The target was the phosphatase-like domain-containing beta-lactamase hydrolase-like protein from Cyanophyceae.

Target sequence, possibly a single domain: MSLSIRNISDLISVAGQPDPNQFESLASQGFRSVINLRPYAEPGATAEDQHRIESLGLPYVHLPITYSEITPSVIDSAVQQVHSLPKPLLIYCKSSLRAILLSLFYEITYQYQTSRASAAK

Starting minibinder: QEEEEEEEEEEEEEEAEELVAEVGDPENPEEVRLIAEEFRAKGRKARSLLKDELKSAPPDGPPEFKAEAKLVLRAFMTIARAHMRRELEALAQ

Every structure and outcome here reflects a model's prediction of the interface rather than a laboratory measurement.

Trial 1 made the change E68N, and the binder was predicted to bind the target equally well. Position 68, in the binder's third helix, lay against target Y67 as either glutamate or asparagine, which suggested that this contact did not need a negative charge. Elsewhere, binder L71 reached Y67, while binder H83 and R86 lost their polar links to target D76. The starting design remained the template, the running best on which each trial was built.

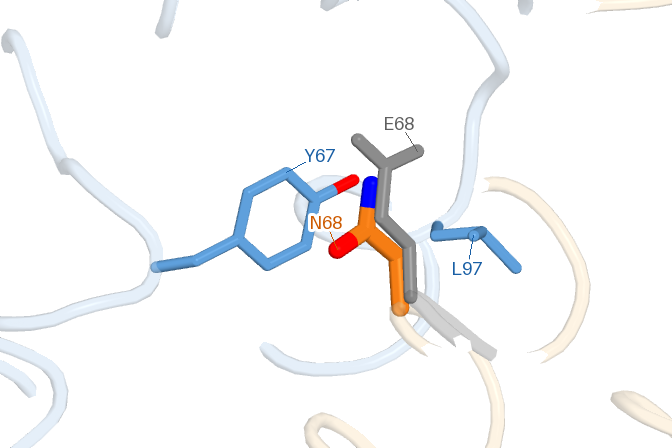
E68N beside target Y67 and L97, with the old side chain in gray, the new one in orange and target residues in blue. Here and below, any dashes link polar atoms that lie close in one sampled model; the text follows the consensus of the predictions, so the two can differ.

Trial 2, E31A+L91A, could be thought of as neutral for predicted binding. These positions, in the binder's second and third helices, had no consistent contact with the target before or after. A salt bridge appeared between binder E64 and target K94, and binder K42 met target Y112, but without a net benefit. Neither change was kept.

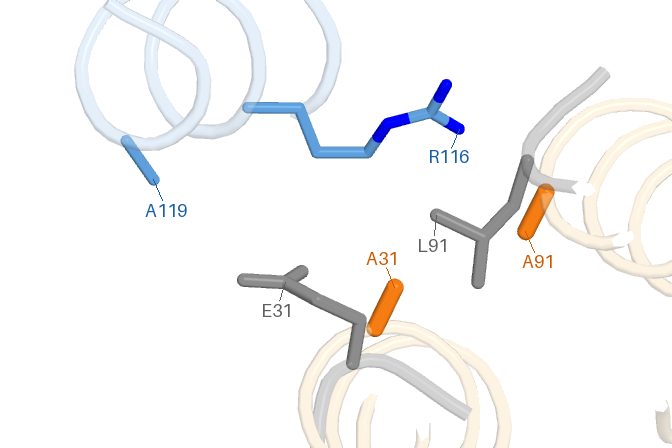
E31A+L91A, shown with target R116 and A119.

Trial 3 gave mutant I35V, with predicted binding preserved. Isoleucine at this second-helix position only grazed target R116, and so did valine. Removing a methyl group from such a marginal contact apparently cost little, and the template stayed as it was.

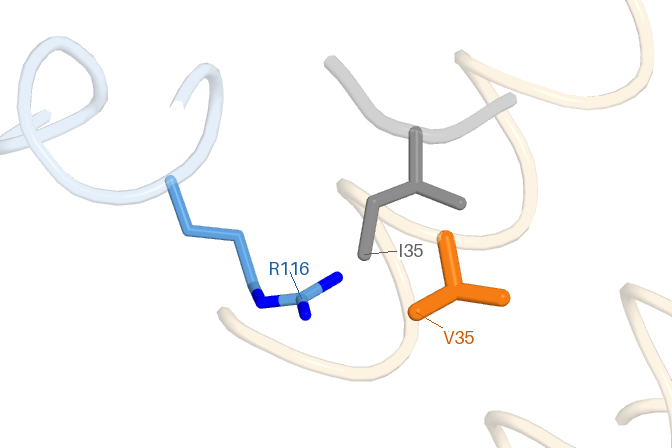
I35V near target R116.

When A16L was made in trial 4, the binder was expected to bind better. Position 16 belonged to the binder's first helix, and neither residue there made lasting contact with the target. Elsewhere, binder L71 settled against target Y67 and binder H83 lost its hydrogen bond to target D76. Both shifts had also occurred in trial 1, so the contacts did not explain the gain. The larger leucine may have improved packing among the binder's own helices. A16L entered the template.

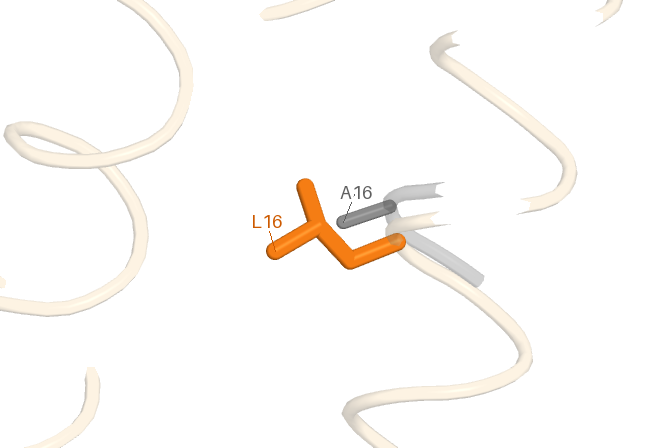
A16L, with the old binder laid onto the new pose and no target residue near enough to draw.

In trial 5, K45Y amounted to a downgrade in predicted binding. The lysine, in the binder's second helix, had done two jobs: its hydrocarbon stem rested on target L104, and its charged tip paired with target E107. Tyrosine kept L104 and added target I108, but could not form the salt bridge. Binder L49 and L50 also lost touch with target I8 and I100, respectively. The added nonpolar contact probably could not make up for the missing charge pair and the looser packing nearby. K45 stayed.

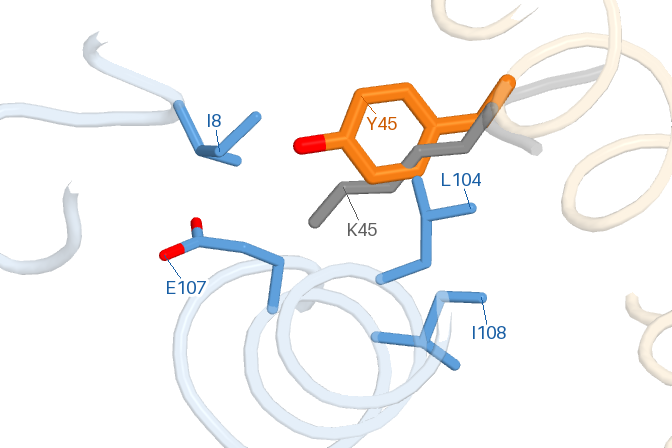
K45Y among target I8, L104, E107 and I108, with the old binder laid onto the new pose.

Trial 6 produced mutant D52E+F76L, and modelled binding was diminished. In the binder's second helix, the longer acid at 52 kept the salt bridge to target R6 and also leaned against that residue. In the third helix, F76 had spanned target L101, L104, F105 and I108, whereas leucine reached only L101 and F105. Binder E53 also lost its hydrogen bond to target S96, and binder L71 left target Y67. Poorer coverage of the hydrophobic patch was a plausible cause, but neither change was tested alone. Both were dropped.

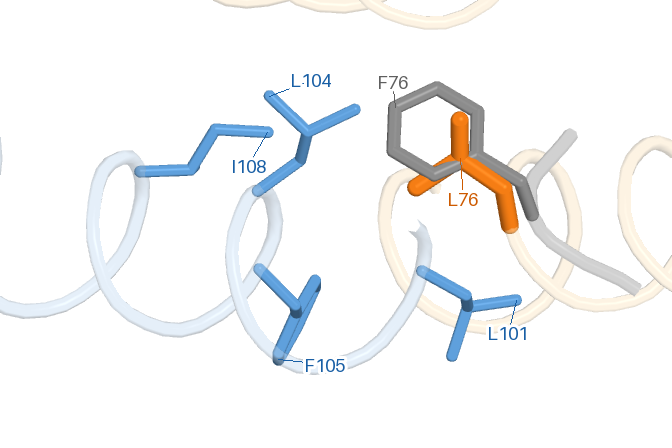
F76L against target L101, L104, F105 and I108.

With A90R made in trial 7, the binder was predicted to bind about as well as the template. Position 90 lay near the end of the binder's third helix, where even the long arginine found no regular partner on the target. Alanine was retained.

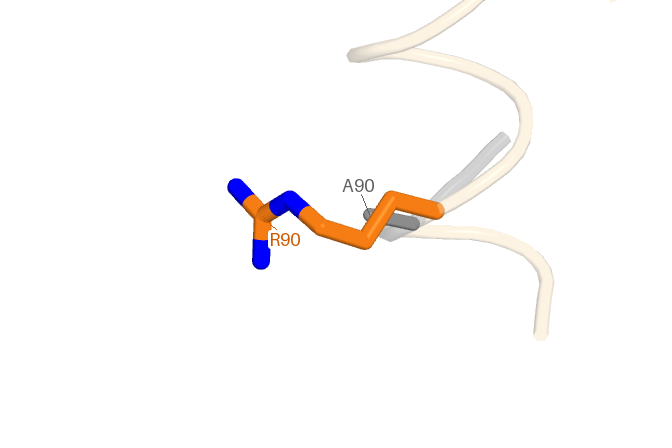
A90R, with the old binder laid onto the new pose and no target residue within drawing range.

Trial 8, F65Y, counted as a downgrade in computed binding. Both rings, at this position in the binder's third helix, lay on target S95 and L97, and the only contact lost was between binder L50 and target I100. The contacts therefore gave no clear explanation. One possibility was that the added hydroxyl sat poorly here, since a polar group that sheds water without finding a partner carries a cost. The change was discarded.

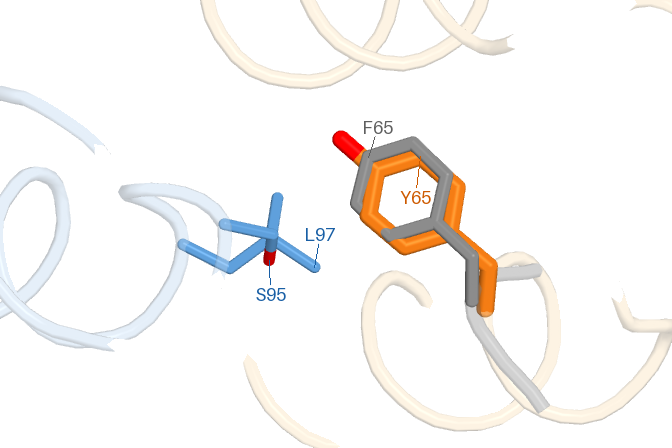
F65Y next to target S95 and L97.

The mutant in trial 9 was E68Q, and predicted binding was maintained. Glutamine rested on target Y67 just as the binder's glutamate had. Together with trial 1, this suggested that the site accepted an acid or an amide, and some variation in length. The template did not change.

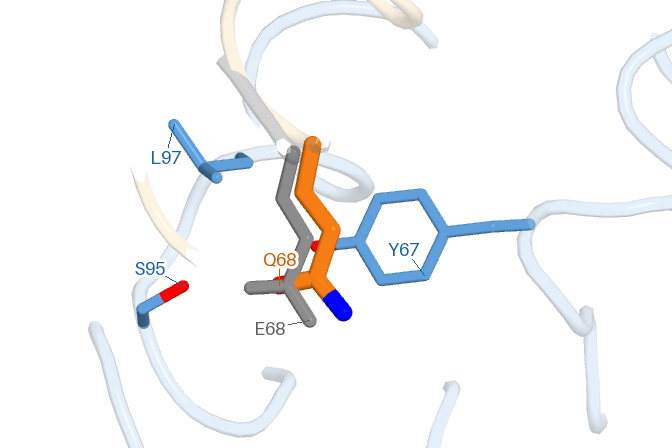
E68Q with target Y67, S95 and L97.

Once V72I was made in trial 10, the binder was predicted to bind better. The valine, in the binder's third helix, already sat among target Y67, L97 and L101. Isoleucine held those contacts and extended to target R98. It has the same branching near the backbone as valine, plus one carbon, so it likely filled spare room in a mostly hydrophobic site without disturbing the fit. V72I was carried forward.

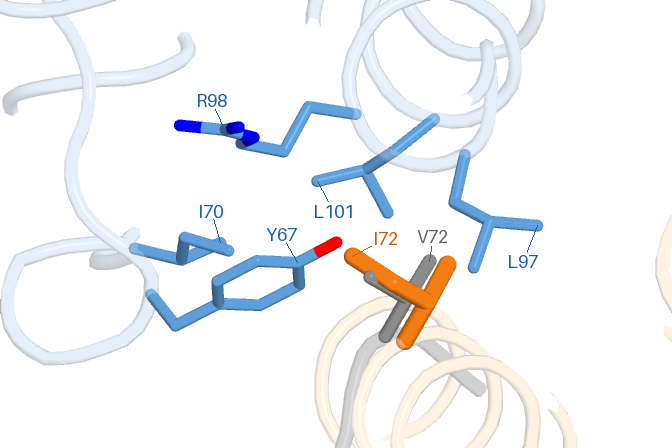
V72I surrounded by target Y67, I70, L97, R98 and L101.

In trial 11, E89A proved a downgrade for predicted binding. Neither residue at this position, late in the binder's third helix, engaged the target consistently. The only new contact was between binder I35 and target R116, which did not account for the decline. The glutamate may have mattered through charge interactions within the binder. E89 was kept.

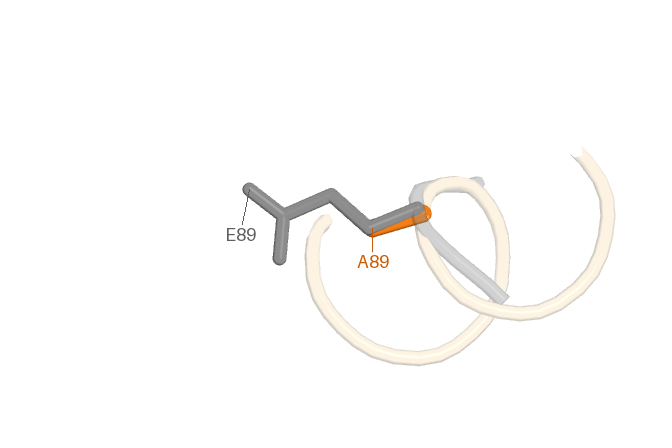
E89A, with no target residue close enough to show.

Trial 12 returned to mutant A90R, now on the template containing V72I, and computed binding was again preserved. The arginine still had no stable partner on the target. Binder E87 lost a salt bridge to target R116 with no evident penalty, suggesting that this pair contributed little. The change was not adopted.

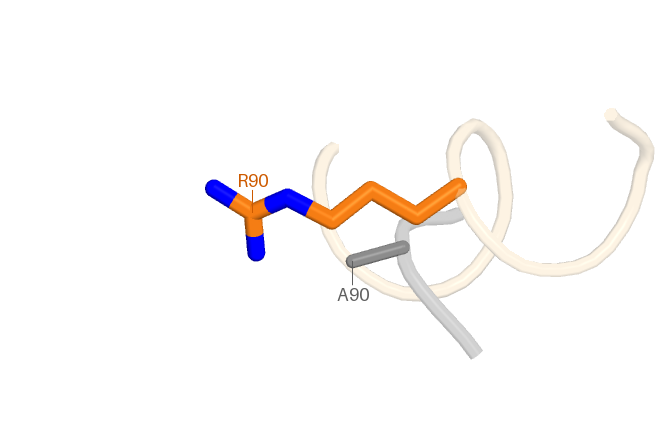
A90R, with no target residue near enough to appear.

When trial 13 introduced A46L, the binder was expected to bind more strongly. Alanine, in the binder's second helix, had only brushed target L104, whereas leucine packed against it. The surroundings shifted too: binder F39 reached target I108, and binder K42 reached target E107. In exchange, binder L49, E53 and A69 lost their packing with target L104, I100 and L97, respectively. Closing a gap beside a hydrophobic residue probably outweighed those losses. A46L joined the template.

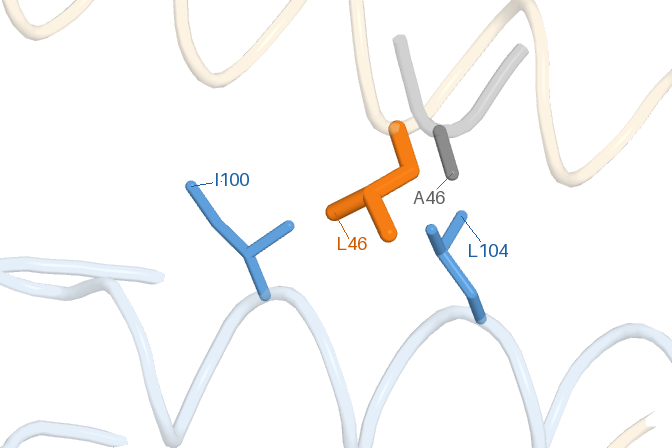
A46L facing target I100 and L104.

Trial 14, F65W, was best read as neutral for predicted binding. In this template, binder F65 touched only target L97, and tryptophan covered target S95 as well, to no clear advantage. Since this larger ring was tolerated, bulk alone seemed an unlikely reason for the tyrosine result in trial 8, although the templates differed. Phenylalanine stayed.

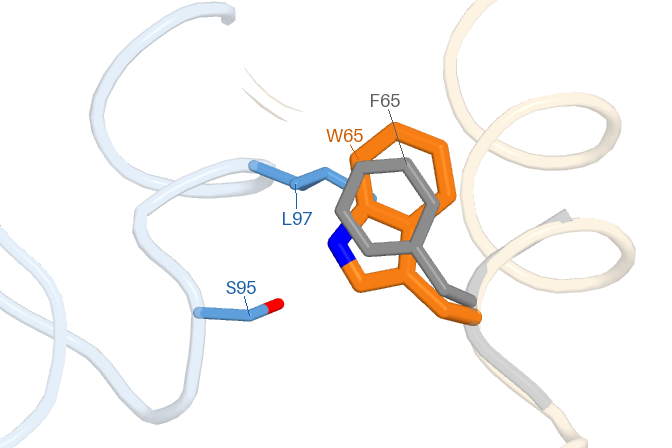
F65W over target S95 and L97.

Trial 15 gave mutant L71V, and modelled binding held steady. The shorter valine still reached target Y67 from the binder's third helix, so either aliphatic side chain seemed able to supply this contact. The template kept leucine.

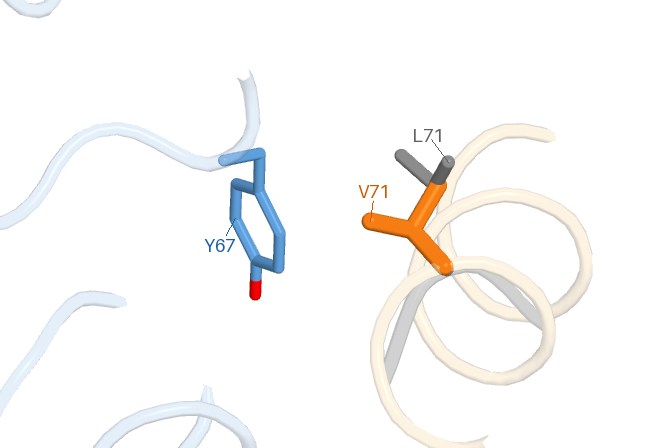
L71V alongside target Y67.

With F65L+E68N made in trial 16, the binder was predicted to bind better. The direct partners were unchanged: binder L65 lay on target L97, and binder N68 on target Y67. The differences arose elsewhere. In the binder's second helix, E38 gained target I108, while K42 and L49 gained target L104. In the third, A80 and H83 left target F105, and H83 lost its hydrogen bond to target D76. The pair may have let the binder seat itself differently, favoring the second helix. E68N had been neutral on the starting design, but F65L was never tried alone, so the gain could only be assigned to the pair. Both entered the template.

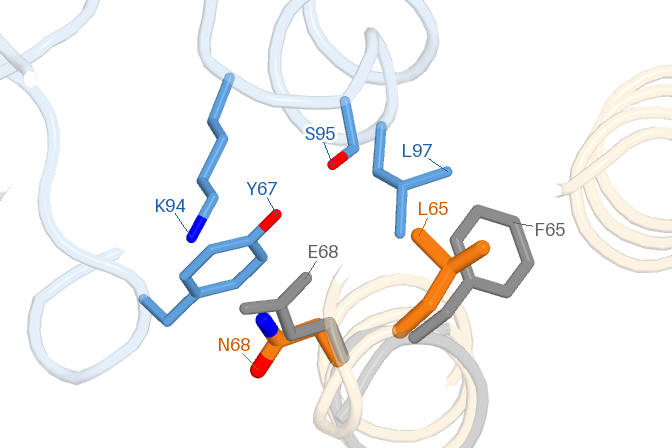
F65L+E68N with target Y67, K94, S95 and L97.

Trial 17, E38D+K45Y, represented a downgrade in predicted binding. In the binder's second helix, the shorter aspartate at 38 gained a hydrogen bond to target Y112 but no longer reached target I108. Tyrosine at 45 still lay on target L104, but gave up the lysine's salt bridge to target E107 and its hydrogen bond to the backbone of target I8. Binder K42 also lost target L104 and E107, although the third helix picked up contacts. The result agreed with trial 5, making K45Y a likely contributor, while the effect of E38D remained unknown. Neither was kept.

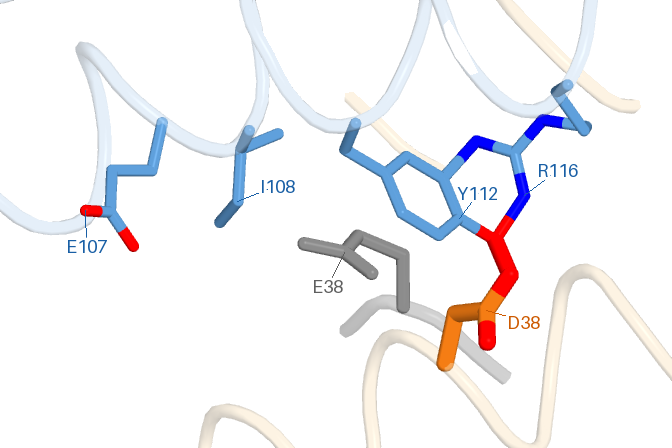
E38D near target E107, I108, Y112 and R116.

The best design overall came from trial 16 and carried A16L+A46L+F65L+E68N+V72I. It was predicted to bind far better than the starting design, and its interface was modelled with confidence.

Final minibinder: QEEEEEEEEEEEEEELEELVAEVGDPENPEEVRLIAEEFRAKGRKLRSLLKDELKSAPPDGPPELKANAKLILRAFMTIARAHMRRELEALAQ

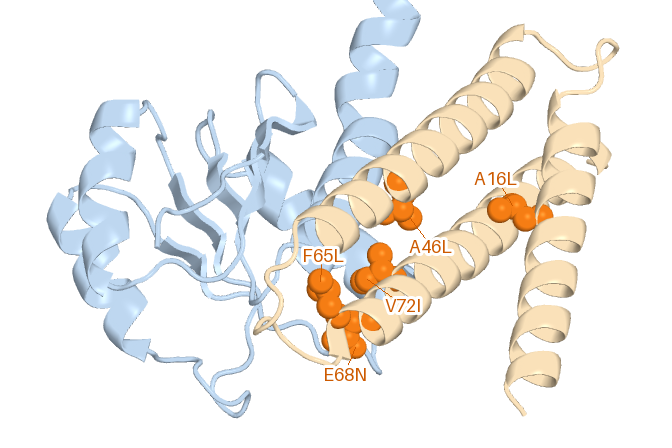
The final complex, with the target in pale blue, the binder in pale orange and side chains that differ from the start as orange spheres.

The predictions favored a binder whose second and third helices closely covered the target's hydrophobic surface at L97, I100, L101, L104, F105 and I108. Modestly larger aliphatic side chains helped where there appeared to be room: isoleucine at binder 72 and leucine at binder 46. Binder F39, L49, F76 and I79 completed the nonpolar face. At binder 65, leucine was favored in combination with N68, and tryptophan was tolerated. Around target Y67, binder 68 accepted glutamate or an amide, and binder 71 leucine or valine.

Complementary charges bordered this surface. The predictions supported lysine at binder 45, facing target E107. The final model also paired binder K42 with target E107, binder D52 and E53 with target R6, and binder E64 with target K94, though those charges were never removed to test their worth.

The changes to avoid, by these predictions, were tyrosine at binder 45 or 65, and the combination D52E+F76L. Positions away from the target also deserved care, since leucine at binder 16 and glutamate at binder 89 were each favored over alanine without any steady target contact.